The target is Immunity protein 35: MSKLVKSAAELIAMARAELKAHDSDCPDGIEITILRNEGSWEFRTSADQATIARPGYPECVAMIVQIGDHLSKQYDVKD

The starting design is a 90-residue minibinder: SMKMEEFEDDLRPKLAAYLKLMNKLQAELRELEEEIEELQKDGGEDKEKVQELQAEGKEKLKEFIKKARKVGIKVSEFQLKRRFSFLYRN

The site on the target is mostly helical. Its stretch from Y57 to L71 mixes nonpolar side chains, including P58, M63, V65 and I67, with polar Q66 and H70 and acidic E59 and D69. E18 and H22 add further helical surface, and R44, T45 and S46 lie on a strand. All structures and outcomes here come from computational prediction rather than measurement, and real binding may differ. Each design makes one swap in the parent sequence, meaning the best sequence up to that point.

The first design makes the swap K74→Q in a binder loop. The starting design cannot be placed reliably on the target, so K74 has no assignable contacts. The variant ranks worse and is set aside. It also lacks a dependable pose, leaving no structural account of what the loss of this positive charge does.

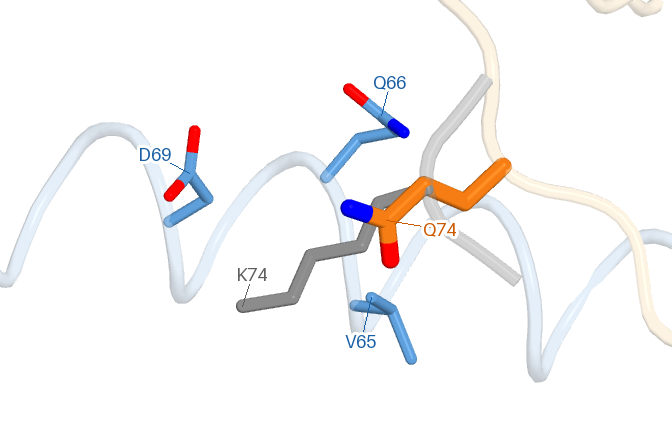
K74→Q is shown with the old side chain in gray, the new one in orange, and target V65, Q66 and D69 in blue. In every panel, a dashed line is a polar contact in that particular model; the discussion ignores those that don't recur across predictions.

K74→Y replaces the same lysine, its partners still undefined, with an aromatic residue. This design underperforms the parent sequence in silico, and K74 stays. The placement remains uncertain, so contacts cannot explain the result.

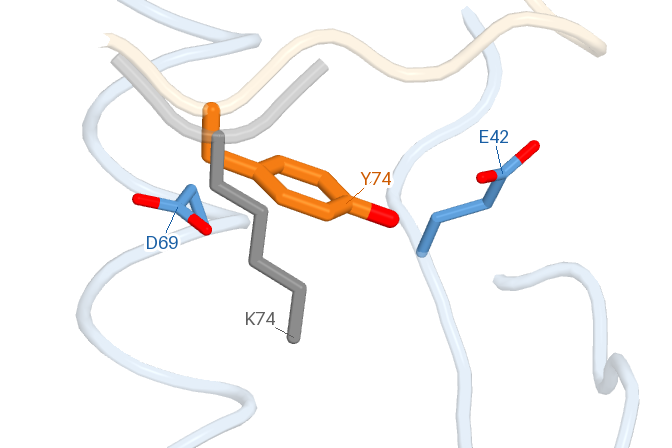
K74→Y is shown near target E42 and D69, with the old binder superimposed on the new pose.

In binder helix 3, R83→Q exchanges an arginine with no assignable contacts for a shorter, neutral amide. The design ranks far better and becomes the parent sequence. The binder now adopts a well-defined pose, with Q83 against target Y57. Glutamine may fit beside that ring more easily than a long, charged side chain, although there is no reliable earlier pose for comparison.

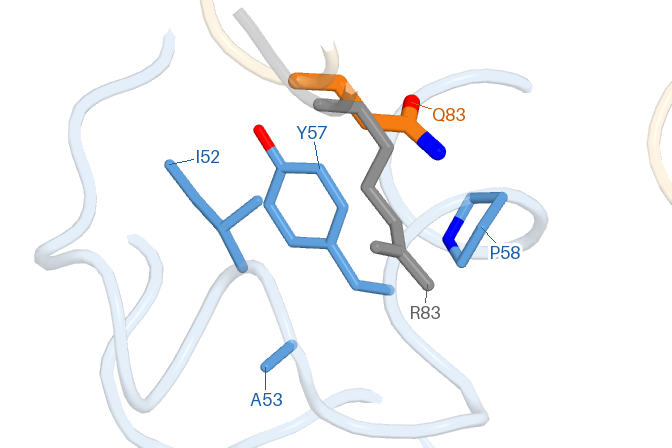
R83→Q is shown with target I52, A53, Y57 and P58.

K74→R keeps the loop position positively charged. In the parent sequence, K74 lies against target V65 and D69, forms a salt bridge with D69 and makes a backbone hydrogen bond to Q66. The arginine design underperforms by a wide margin in silico. R74 makes all the same contacts, so they do not explain the drop, but charge alone appears insufficient here.

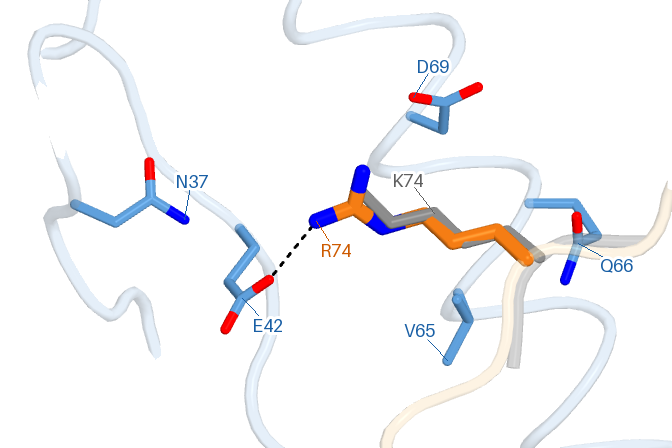
K74→R is shown with target N37, E42, V65, Q66 and D69.

L19→M alters a leucine in binder helix 1 that rests against target E59. This design outperforms the parent sequence in silico and is carried forward. M19 keeps the E59 contact and also reaches target P58, while binder Q79 loses its packing against target T45. The longer, unbranched methionine probably extends to nonpolar surface on the proline ring that leucine misses.

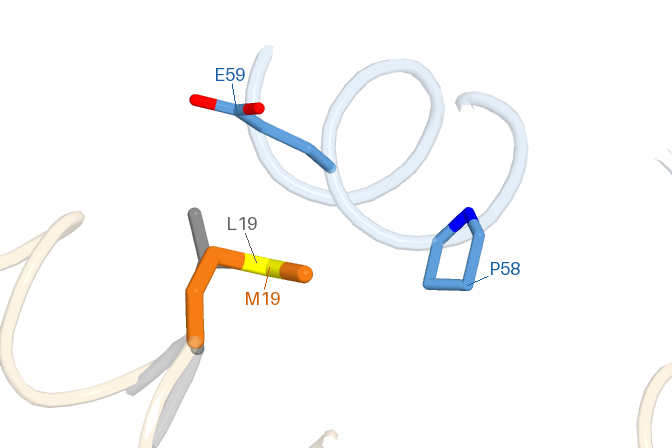
L19→M is shown beside target P58 and E59.

Near the start of helix 1, M4→F replaces a methionine that touches target E18 and H70. The ranking is about the same, and M4 is retained. F4 preserves both contacts and adds target L71, which suggests that the position has room for a ring but gains little from one.

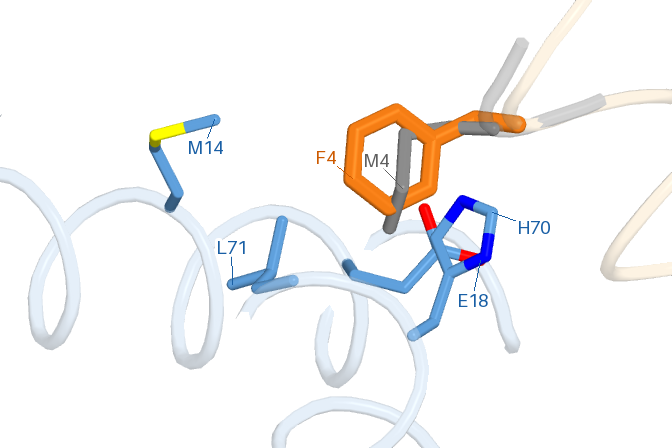
M4→F is shown with target M14, E18, H70 and L71.

F7→H changes a helix 1 phenylalanine seated against target Q66, I67 and H70. The design ranks worse. H7 holds no lasting contact with the target. Elsewhere, binder Q79 regains its packing on target T45, and Q83 loses a contact it has with target P58 in the parent sequence. The smaller, more polar ring probably covers the surface around I67 less well.

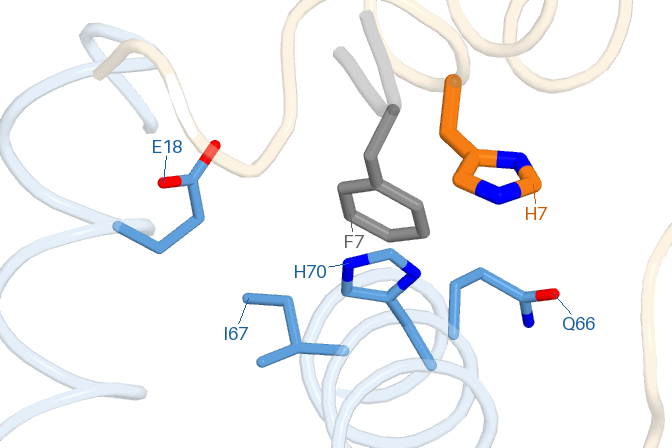
F7→H is shown with target E18, Q66, I67 and H70.

M2→A shortens a helix 1 residue whose link to the target is a backbone hydrogen bond to H70. The result is essentially level with the parent sequence, which is kept. A2 has no persistent contact, while binder Q79 gains a hydrogen bond to the backbone of target T45. The methionine side chain seems to contribute little.

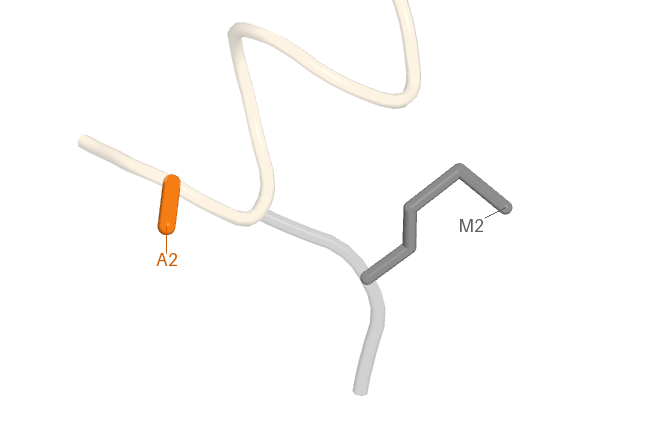
M2→A is shown with the old binder superimposed on the new pose and no target residue near enough to draw.

E8→F replaces a helix 1 glutamate that touches and hydrogen-bonds to target H22 and sits close to the similarly charged target E18. The design ranks better and takes over as the parent sequence. F8 lies against target E18, H22, M63 and I67. Binder Q79 recovers its packing on target T45, and L11 loses contact with target M63. Relief of charge repulsion and coverage of nonpolar surface may together outweigh the lost hydrogen bond, though this swap cannot separate the two effects.

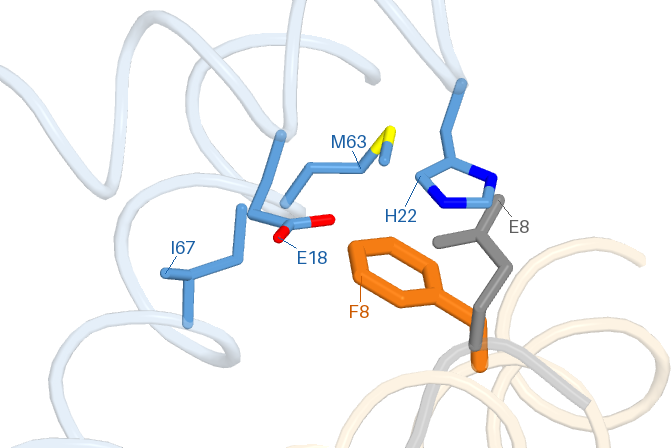
E8→F is shown among target E18, H22, M63 and I67.

F7→N puts a small amide in place of the neighboring ring, which contacts target Q66, I67 and H70. This design ranks far worse. N7 only grazes H70, and more distant contacts also disappear, between binder L15 and target E59 and between binder Q83 and target P58. These losses suggest that F7 helps seat the binder as a whole.

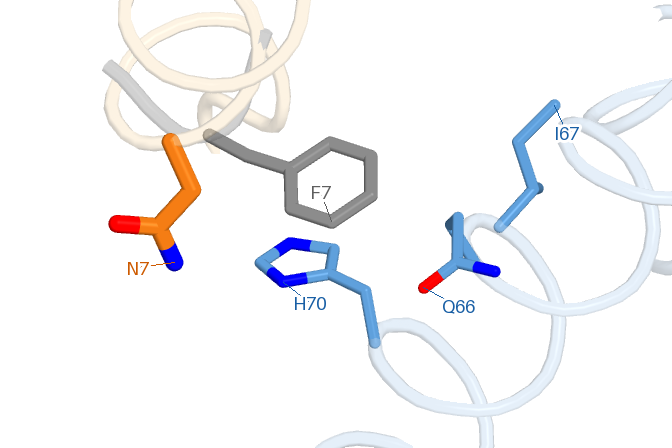
N7 from the F7→N swap is shown with target Q66, I67 and H70.

In helix 3, F78→I replaces a ring that leans on target R44. The ranking hardly moves, and the swap is not adopted. I78 makes no consistent contact, binder R82 gains a hydrogen bond to the backbone of target T45, and L15 loses target M63. Either the R44 contact matters little or the new hydrogen bond offsets the losses.

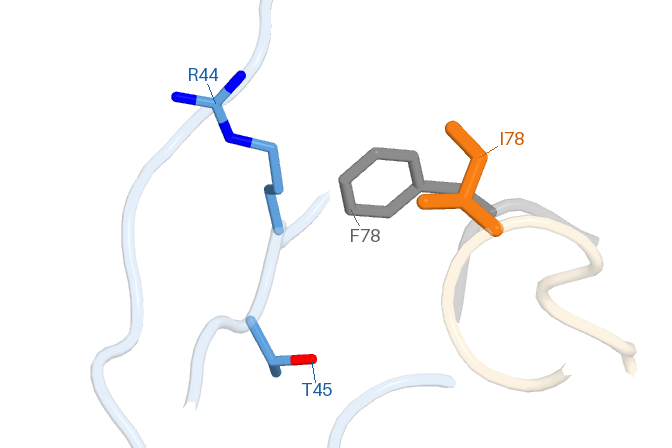
F78→I is shown next to target R44 and T45.

F7→L substitutes a branched aliphatic side chain for the ring lying on target Q66, I67 and H70. In silico, the design underperforms the parent sequence heavily. It can no longer be placed on the target with confidence, so L7 has no assignable contacts. Together with the histidine and asparagine results, this suggests that the position needs a side chain that is at once large, flat and nonpolar.

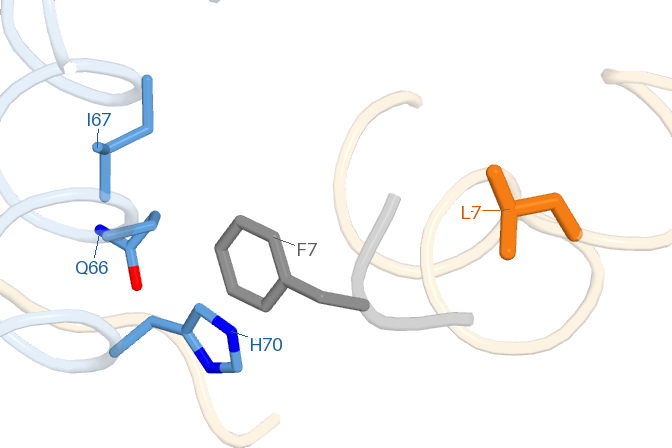
F7→L is shown with target Q66, I67 and H70, the variant overlaid on the pose of the parent sequence.

Q79→M changes a helix 3 glutamine that hydrogen-bonds to target T45 and touches both T45 and V61. The two sequences rank about equally, so Q79 remains. M79 gives up the hydrogen bond, keeps the packing and extends to target V65. Added nonpolar contact plausibly compensates for the polar interaction.

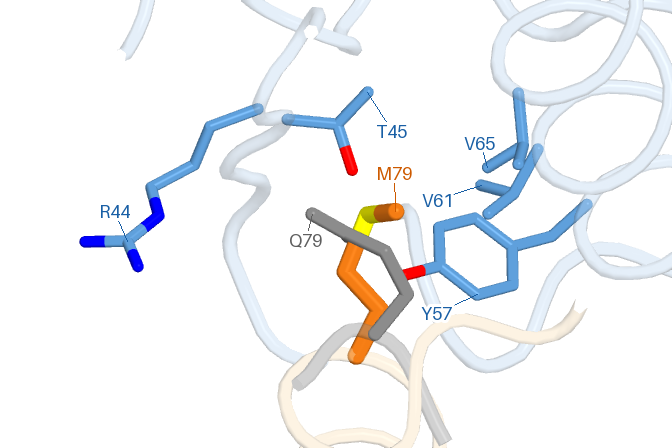
Q79→M is shown with target R44, T45, Y57, V61 and V65.

S76→V replaces a loop serine that only brushes target V65. There is no appreciable change in rank, and the serine is kept. V76 settles against V65, but binder F78, Q79 and Q83 lose their packing on target R44, T45 and P58, respectively. The local gain may be cancelled by a looser fit of helix 3.

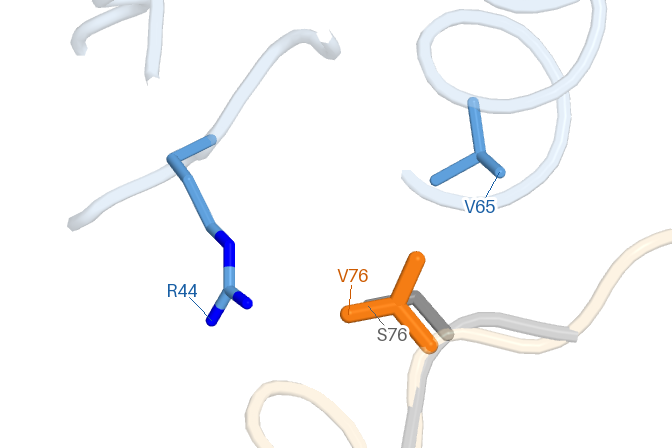
S76→V is shown near target R44 and V65.

In binder helix 2, K70→A trims a lysine that has no sustained contact with the target. The design performs much like the parent sequence in silico and is not carried forward. A70 is equally uninvolved, as expected for a position outside the interface.

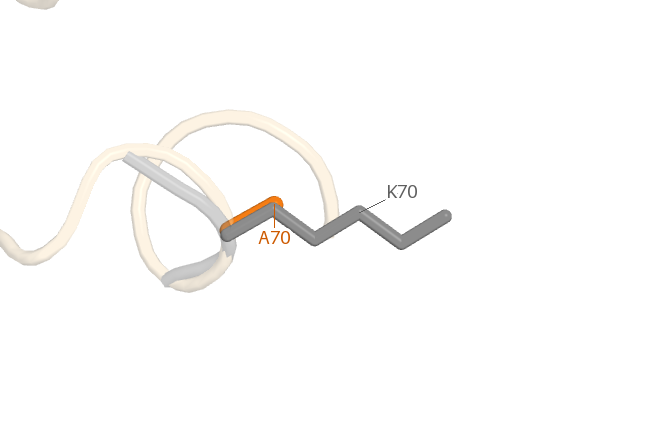
K70→A is shown with no target residue close enough to draw.

M19→E places a carboxylate where the helix 1 methionine meets target P58 and E59. The design ranks worse. E19 still touches E59, bringing like charges together, but no longer reaches P58, and binder L15 also loses its E59 contact. Repulsion and reduced nonpolar contact are the likely causes. Of leucine, methionine and glutamate, only the best-ranked methionine reaches the proline.

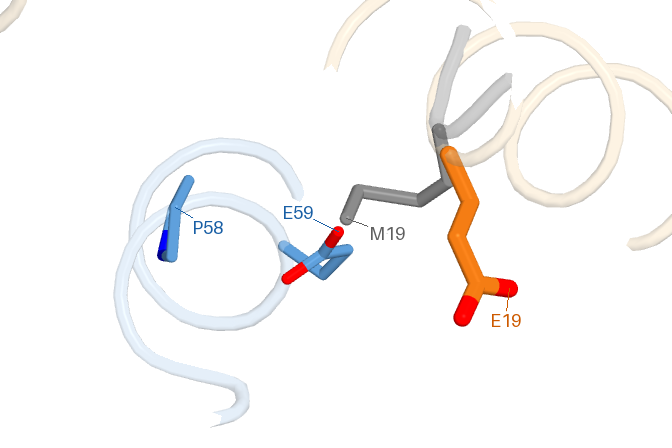
M19→E is shown beside target P58 and E59.

I73→L shifts the branch point of a loop side chain that rests on target Q66. The ranking is essentially unchanged, and I73 stays. L73 contacts the same glutamine, so either aliphatic shape appears to serve.

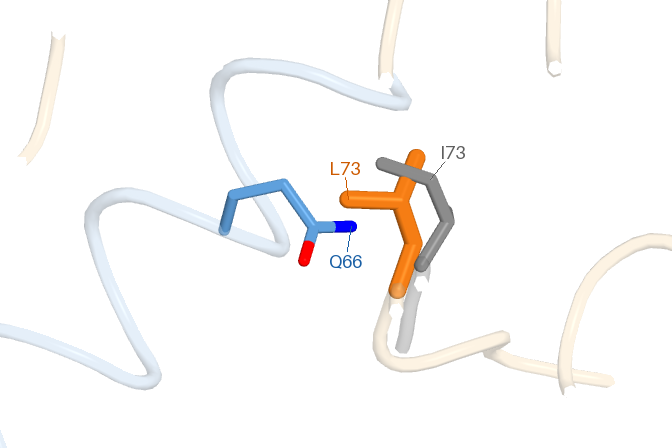
I73→L is shown with target Q66.

The best design overall carries R83→Q, L19→M and E8→F. It ranks far better than the starting design, and its interface is predicted with confidence.

Its sequence is: SMKMEEFFDDLRPKLAAYMKLMNKLQAELRELEEEIEELQKDGGEDKEKVQELQAEGKEKLKEFIKKARKVGIKVSEFQLKRQFSFLYRN

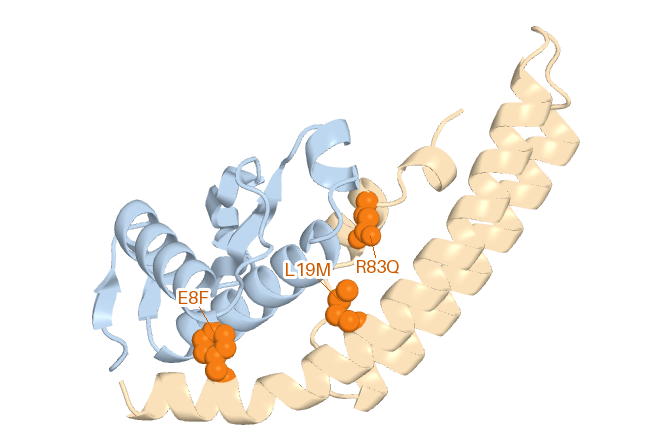
The whole final complex is shown with the target in pale blue, the binder in pale orange and the side chains that differ from the start as orange spheres.

The predictions favor a binder that lays a largely nonpolar face of helix 1 along the target's helices. They prefer phenylalanine at binder position 7, against target Q66, I67 and H70, and at position 8, against target E18, H22, M63 and I67. Methionine is the best residue tried at position 19, where it spans target P58 and E59. Binder M4, L11, L15, Y18 and M22 complete this face, although only M4 among them is varied.

Beyond helix 1, the predictions favor lysine at binder position 74, paired with target D69, and glutamine over arginine at position 83, against target Y57 and P58. Binder F78, Q79 and R82 line the target segment from R44 to A47. Positions 2, 4, 70, 73, 76, 78 and 79 tolerate the swaps tried without a clear gain, even where the new side chain touches more of the target. The choices to avoid for predicted binding are a smaller or more polar residue at position 7, glutamate facing target E18 or E59, arginine at position 83, and glutamine, tyrosine or even arginine in place of K74.